# Fitting a nanobody to a Burkholderiaceae phosphotransferase

A largely helical surface that mixes nonpolar and charged side chains poses a chemical problem. A binder must displace water from the nonpolar groups without leaving charges buried and unpaired. Here that surface belonged to a phosphotransferase from Burkholderiaceae, possibly a single domain of it, and the binder was a nanobody.

Target sequence: MTNRMGLQGRGSARLTFTAAQFESEILLVSNDYTANAKNVMEVLRLSARAGTEVRIQAIGPDEVAAVKVIAALLTE

Starting nanobody: EVQLVESGGGLVQAGGSLRLSCVASGITSSSNMMAWYRQPPGNERDWVATIIGSLEVYADSVKGRFTVSRDNAKNTLYLQMNSLEPEDTATYYCWDIDYQIWGQGTLVTVSS

Here is the predicted structure of the unmutated complex.
Amino acid sequence: MTNRMGLQGRGSARLTFTAAQFESEILLVSNDYTANAKNVMEVLRLSARAGTEVRIQAIGPDEVAAVKVIAALLTE
Amino acid sequence: EVQLVESGGGLVQAGGSLRLSCVASGITSSSNMMAWYRQPPGNERDWVATIIGSLEVYADSVKGRFTVSRDNAKNTLYLQMNSLEPEDTATYYCWDIDYQIWGQGTLVTVSS
Repeated sequence: MTNRMGLQGRGSARLTFTAAQFESEILLVSNDYTANAKNVMEVLRLSARAGTEVRIQAIGPDEVAAVKVIAALLTE
Repeated sequence: EVQLVESGGGLVQAGGSLRLSCVASGITSSSNMMAWYRQPPGNERDWVATIIGSLEVYADSVKGRFTVSRDNAKNTLYLQMNSLEPEDTATYYCWDIDYQIWGQGTLVTVSS
């Protein structure tokens, strides 16, 4: 679940906007840093960590769909 | 100017079907990442379905009844809506994830 290139530049804005449309809370976890996927500044900070793999954690009524969509965005 | 134009909305009886289209105009390249959203009267905009490449993901409320698809040659996103219920009444919007733009919306009204 680990295409970090999807987070750089426009990728962080795409991910943040898309994450905001889900009711679930969505976290991107890399090493010991955790970003709220709905907060563009936290996502940008994550994207600045070159070589970092990212796990997705979602909790909420649409958590399965949220993980699938966010994972697909990260792999683009 | 880049625009997304939805069409296919209208009034339909419960149990009926409609097919929505979303055509990108002013764009010469296809988008790989698009979604459908809907805004029921008096409510917030809700996610319906997303298509990214070959991946299709649906909200639980529409799974099994709605199908998203796209024709890359026509830069057109489709939403096939079957077994419509009054709760599906909403203005339906397409969203292009890459360009981050909305269409104008098309109204779907499902009567009982």

All structures and changes in binding were computed, and none was checked by experiment. Residues are numbered sequentially along each chain, without an antibody numbering scheme. Every mutation was made in the nanobody and compared with the reference, the best design up to that point.

## Val57Asp

Val57, in the second complementarity-determining region (CDR2), became aspartate. The starting design could not be placed reliably on the target, so the valine's contacts were unknown. The prediction for Val57Asp was a probable loss in affinity, and valine stayed.

The mutant's placement was also uncertain. A carboxylate is costly to remove from water, which may have mattered if this position faced the target.

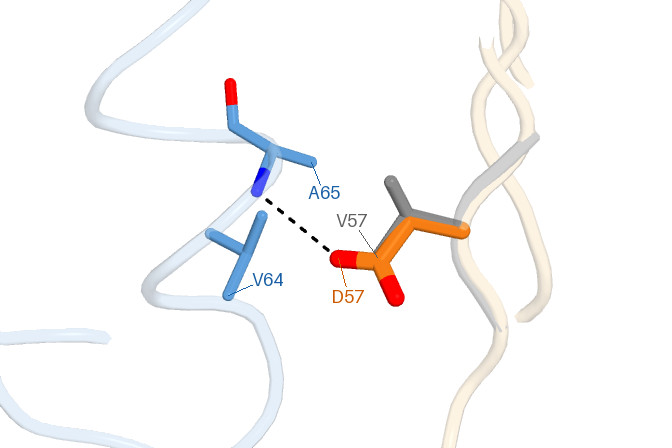
Val57Asp near target Val64 and Ala65, with the old binder laid onto the new pose, the old side chain gray, the new one orange and target residues blue. Here and below, any dashes link polar atoms that lie close in one sampled model; a bond that most other predictions lack is treated as absent in the text.

## Leu55His

Histidine replaced Leu55 of CDR2, which had no established partner. The computed consequence was weakened binding, and the mutation was dropped.

No dependable complex emerged. Histidine is flatter and more polar than leucine, but neither difference could be tied to a contact.

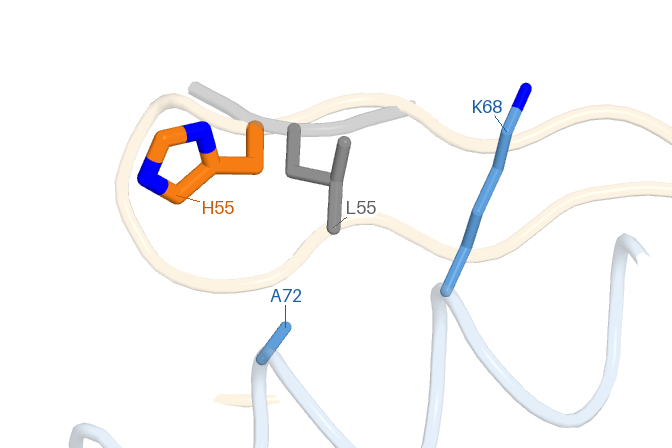
Leu55His beside target Lys68 and Ala72.

## Trp95Asp

Trp95 of CDR3, its contacts undefined, became aspartate. Once Trp95Asp was introduced, the modelled interaction weakened, so tryptophan remained.

The binding geometry was still unresolved. Exchanging a broad aromatic ring for a small charged group plausibly removed useful packing surface.

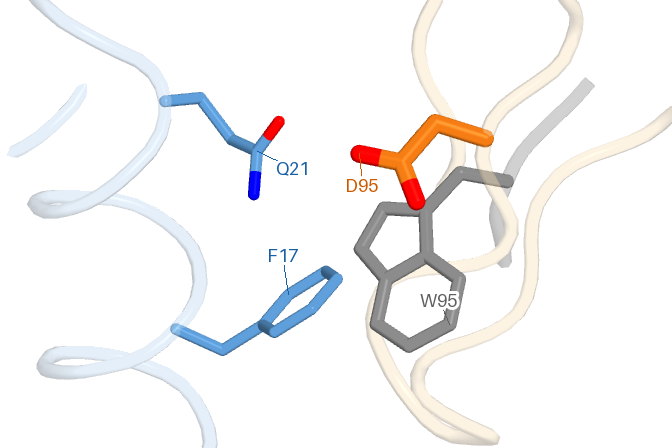
Trp95Asp beside target Phe17 and Gln21.

## Leu55Asn

Leu55, with no known contacts, was changed to asparagine. The binder was then expected to hold the target more loosely than the reference did, and leucine was kept.

The mutant could not be positioned with confidence. Asparagine is branched like leucine but polar, so lost nonpolar surface was one possible cause.

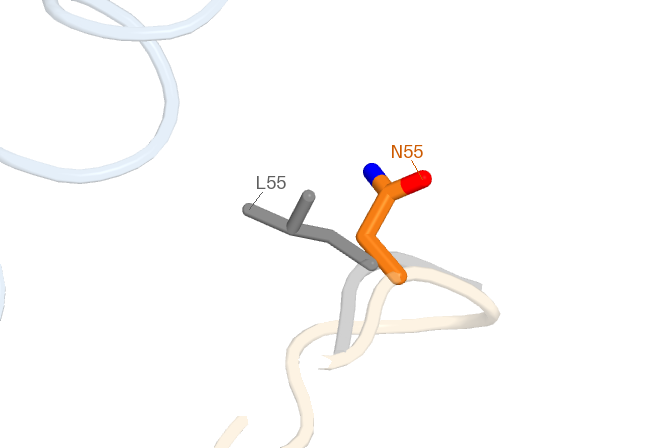
Leu55Asn, with the old binder laid onto the new pose and no target residue near enough to draw.

## Ile52Phe

Phenylalanine replaced Ile52, another CDR2 residue whose partners were unknown. The calculation pointed to a probable loss in affinity, and the reference stood.

No trustworthy contacts were available to explain this. A rigid ring may have fitted less well than the smaller, branched isoleucine.

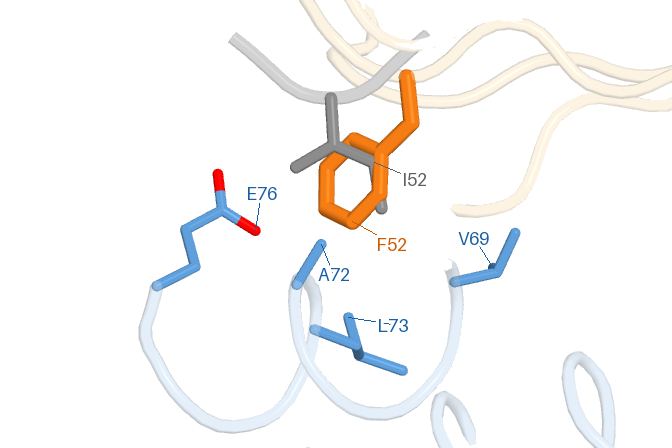
Ile52Phe among target Val69, Ala72, Leu73 and Glu76.

## Leu55Gly

Leu55, still without an assigned partner, was reduced to glycine. The predicted consequence was weakened binding, and the mutant was set aside.

Its orientation on the target remained doubtful. Glycine removes the side chain and loosens the backbone, and either effect could have contributed.

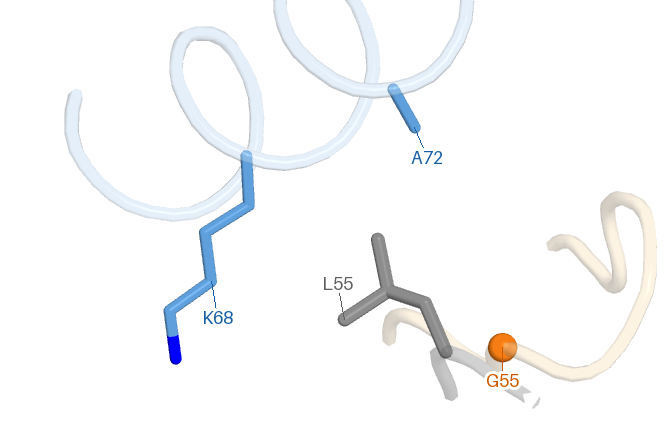
Leu55Gly beside target Lys68 and Ala72.

## Tyr58Ile

Tyr58 of CDR2, whose contacts were undetermined, became isoleucine. With this mutation in place, the computed interaction weakened, so tyrosine stayed.

The change removed a ring and a hydroxyl group, but the modelled complex was too uncertain to explain the loss.

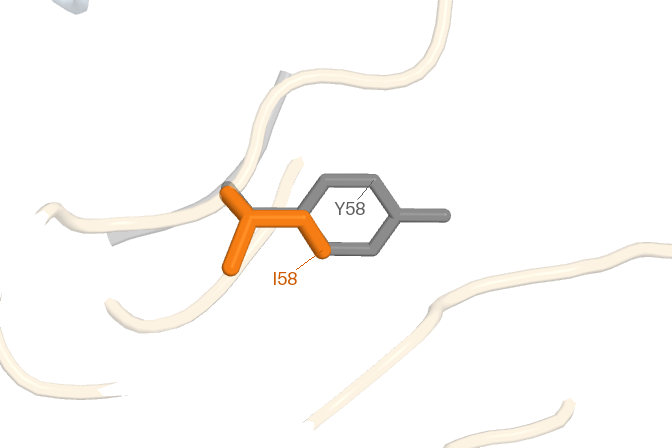
Tyr58Ile, with no target residue near enough to draw.

## Leu55Phe

Phenylalanine replaced Leu55, again without known contacts for comparison. The mutant was predicted to grip the target more loosely than the reference and was discarded.

It too lacked a reliable placement. Since polar, minimal and aromatic replacements had all fared worse, leucine's aliphatic shape seemed to matter beyond hydrophobicity alone.

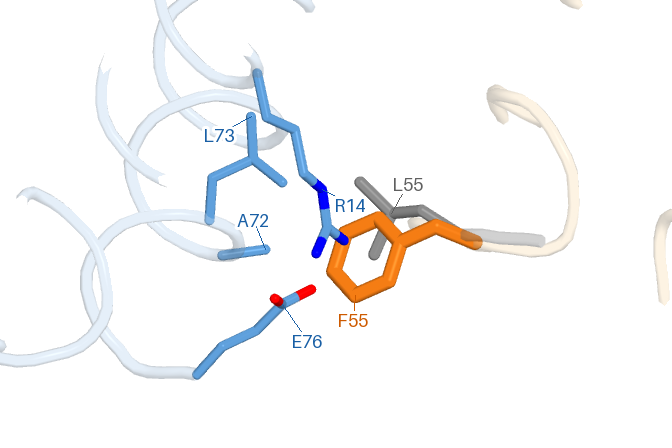
Leu55Phe near target Arg14, Ala72, Leu73 and Glu76, with the old binder laid onto the new pose.

## Tyr99Trp

Tyr99 of CDR3, which had no established partner, became tryptophan. The prediction was a probable gain in affinity, and this mutant became the reference.

The binder could now be placed, with Trp99 lying against target Arg10. An indole offers arginine a broad, electron-rich face, which may have helped settle the complex.

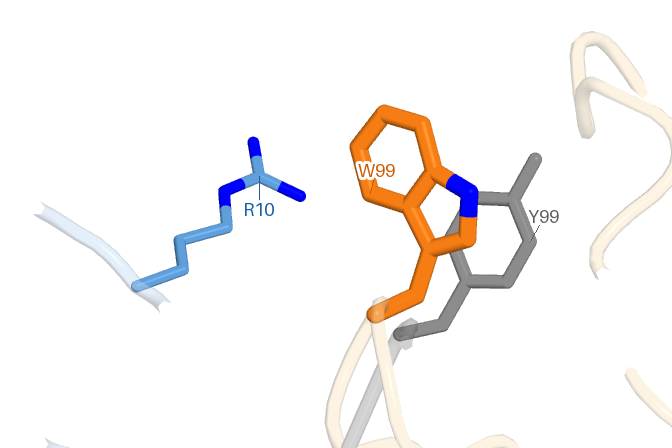
Tyr99Trp beside target Arg10.

## Asp98Gln

Asp98 of CDR3, which formed a salt bridge with target Arg14, became neutral glutamine. The computed consequence was roughly preserved binding, and the reference kept its aspartate.

Gln98 found no consistent partner, and the binder sat differently on the target. That rearrangement may have compensated for the missing salt bridge.

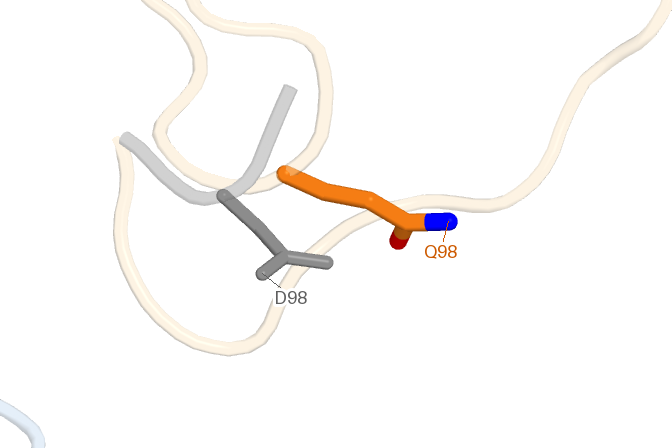
Asp98Gln, with the old binder laid onto the new pose and no target residue near enough to draw.

## Met33Pro

Proline replaced Met33 of CDR1, which had rested against target Arg14 and Glu76. Once Met33Pro was introduced, the modelled interaction strengthened, and the mutation joined Tyr99Trp in the reference.

Pro33 touched target Leu73 and Glu76. Its compact ring may have suited the nonpolar leucine or stiffened the loop. The predicted gain came even though binder Asp98 now lay near the like charge of target Glu76.

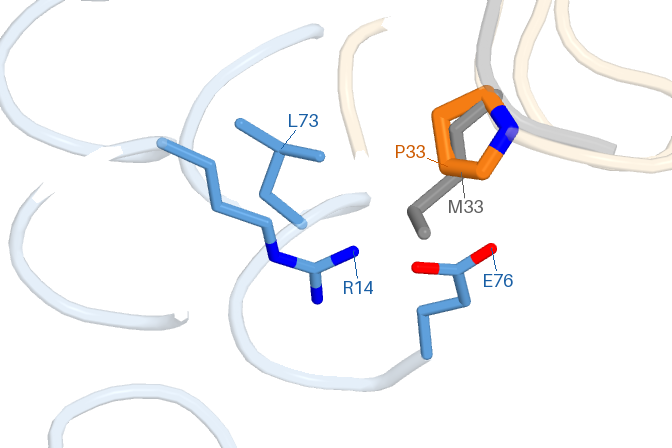
Met33Pro near target Arg14, Leu73 and Glu76.

## Thr50His

Thr50 of CDR2, in contact with target Val69, became histidine. The binder was then expected to hold the target more tightly than the reference did, and Thr50His was carried forward.

His50 still met Val69, while binder Trp47 gained contact with target Ala65 and binder Ile52 with target Val69. The benefit therefore seemed partly indirect, with the larger side chain helping its neighbours settle onto a nonpolar stretch of helix.

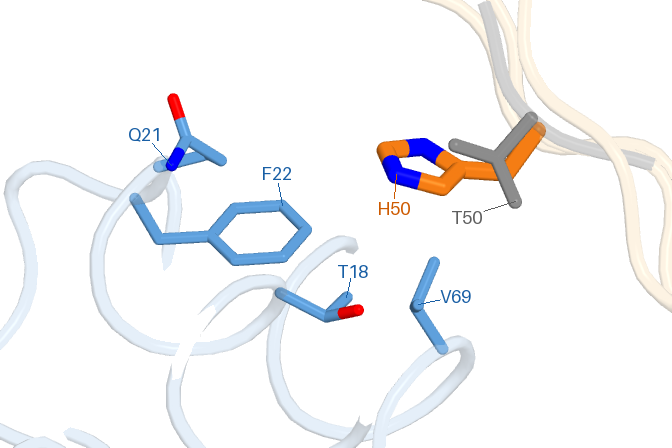
Thr50His among target Thr18, Gln21, Phe22 and Val69.

## Ile97Arg

Arginine replaced Ile97 of CDR3, which had nestled against target Arg14 and Leu73. The calculation indicated a large loss in affinity, and isoleucine stayed.

The complex could no longer be modelled with confidence. A long, positive side chain was probably a poor match for a space bordered by leucine and another arginine.

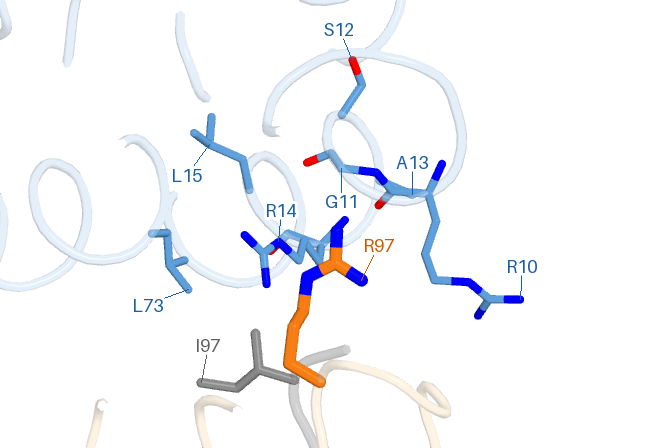
Ile97Arg laid onto the earlier design's pose, near target residues including Arg10, Ala13, Arg14 and Leu73.

## Gly53Arg

Gly53 of CDR2, which only grazed target Glu76, became arginine. The predicted consequence was greatly weakened binding, so glycine remained.

Arg53 lay against target Glu76 and formed a salt bridge with it, adding hydrogen bonds to target Thr75 and the Ala72 backbone. However, binder Ile97, Trp99 and Gln100 lost their respective contacts with target Leu73, Arg10 and Arg14. The new polar interactions apparently came at the expense of more valuable CDR3 packing.

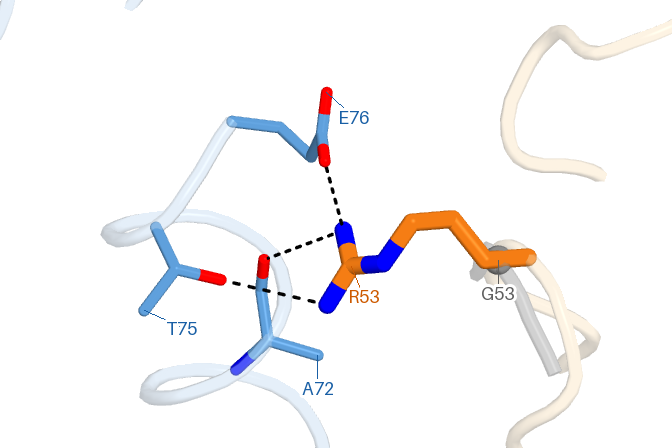
Gly53Arg beside target Ala72, Thr75 and Glu76.

## Asp98Ala

Asp98, still paired with target Arg14, was shortened to alanine. With this mutation in place, the computed interaction weakened sharply, and the reference stood.

No reliable placement survived. The lost salt bridge probably contributed, but could not be the whole explanation, since neutral glutamine had been tolerated. That mutant had adopted another pose and lacked Pro33 and His50, so both side chain and background may have mattered.

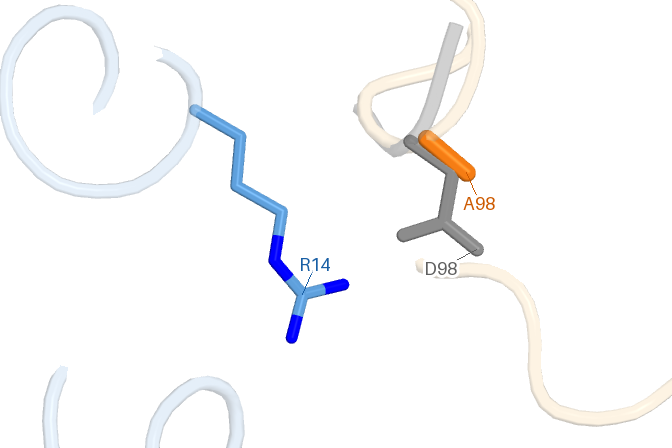
Asp98Ala laid onto the earlier design's pose, beside target Arg14.

## Trp99Tyr

Trp99, which leaned on target Arg10, was returned to tyrosine. The binder was predicted to hold the target about as tightly as the reference did, and tryptophan was retained.

Tyr99 only brushed Arg10. Close contact there may have become less important once Pro33 and His50 were present, suggesting that a mutation's value can shift as a design changes.

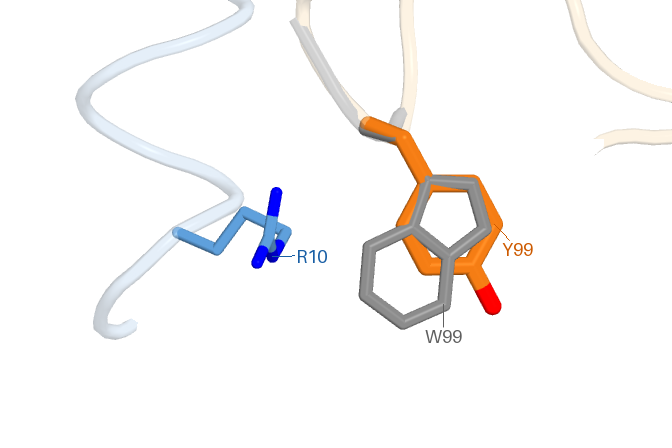
Trp99Tyr beside target Arg10.

## The resulting design and the target's preferences

The best design was Met33Pro/Thr50His/Tyr99Trp. It was predicted to bind far better than the starting nanobody, through a confidently modelled interface.

Final sequence: EVQLVESGGGLVQAGGSLRLSCVASGITSSSNPMAWYRQPPGNERDWVAHIIGSLEVYADSVKGRFTVSRDNAKNTLYLQMNSLEPEDTATYYCWDIDWQIWGQGTLVTVSS

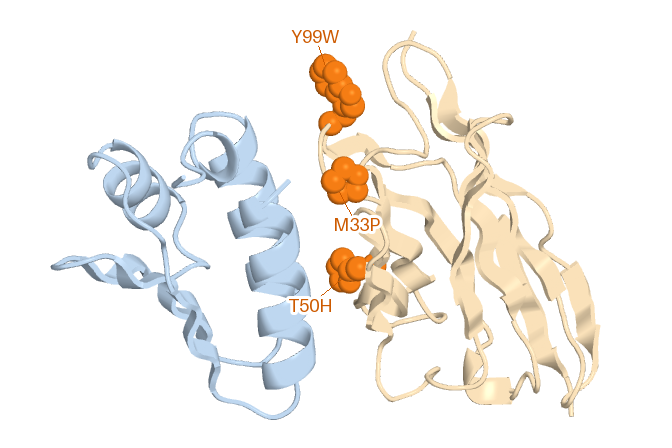
The whole final complex, with the target pale blue, the binder pale orange and the Met33Pro/Thr50His/Tyr99Trp side chains as orange spheres.

The predictions favored mostly nonpolar packing along the target from Ala65 to Leu73. Binder Ile52, Leu55 and Val57 supplied aliphatic side chains there, supported by compact Pro33 and the His50 ring. Aromatic residues covered the adjoining surface, with binder Trp95 and Trp102 on target Phe17, binder Tyr37 on target Gln21, and binder Trp47 on target Gln21, Phe22 and Ala65. Of these aromatics, only Trp95 was varied.

Around target Arg10 and Arg14, the predictions favored nonpolar Ile97, acidic Asp98 and either tryptophan or tyrosine at binder position 99, with Gln100 alongside. They also preferred Gly53 to arginine and, for unexplained reasons, Tyr58 to isoleucine. They argued against aspartate at binder positions 57 and 95, arginine at 97, alanine at 98, every tested replacement of Leu55, and new polar contacts gained at the cost of CDR3 packing.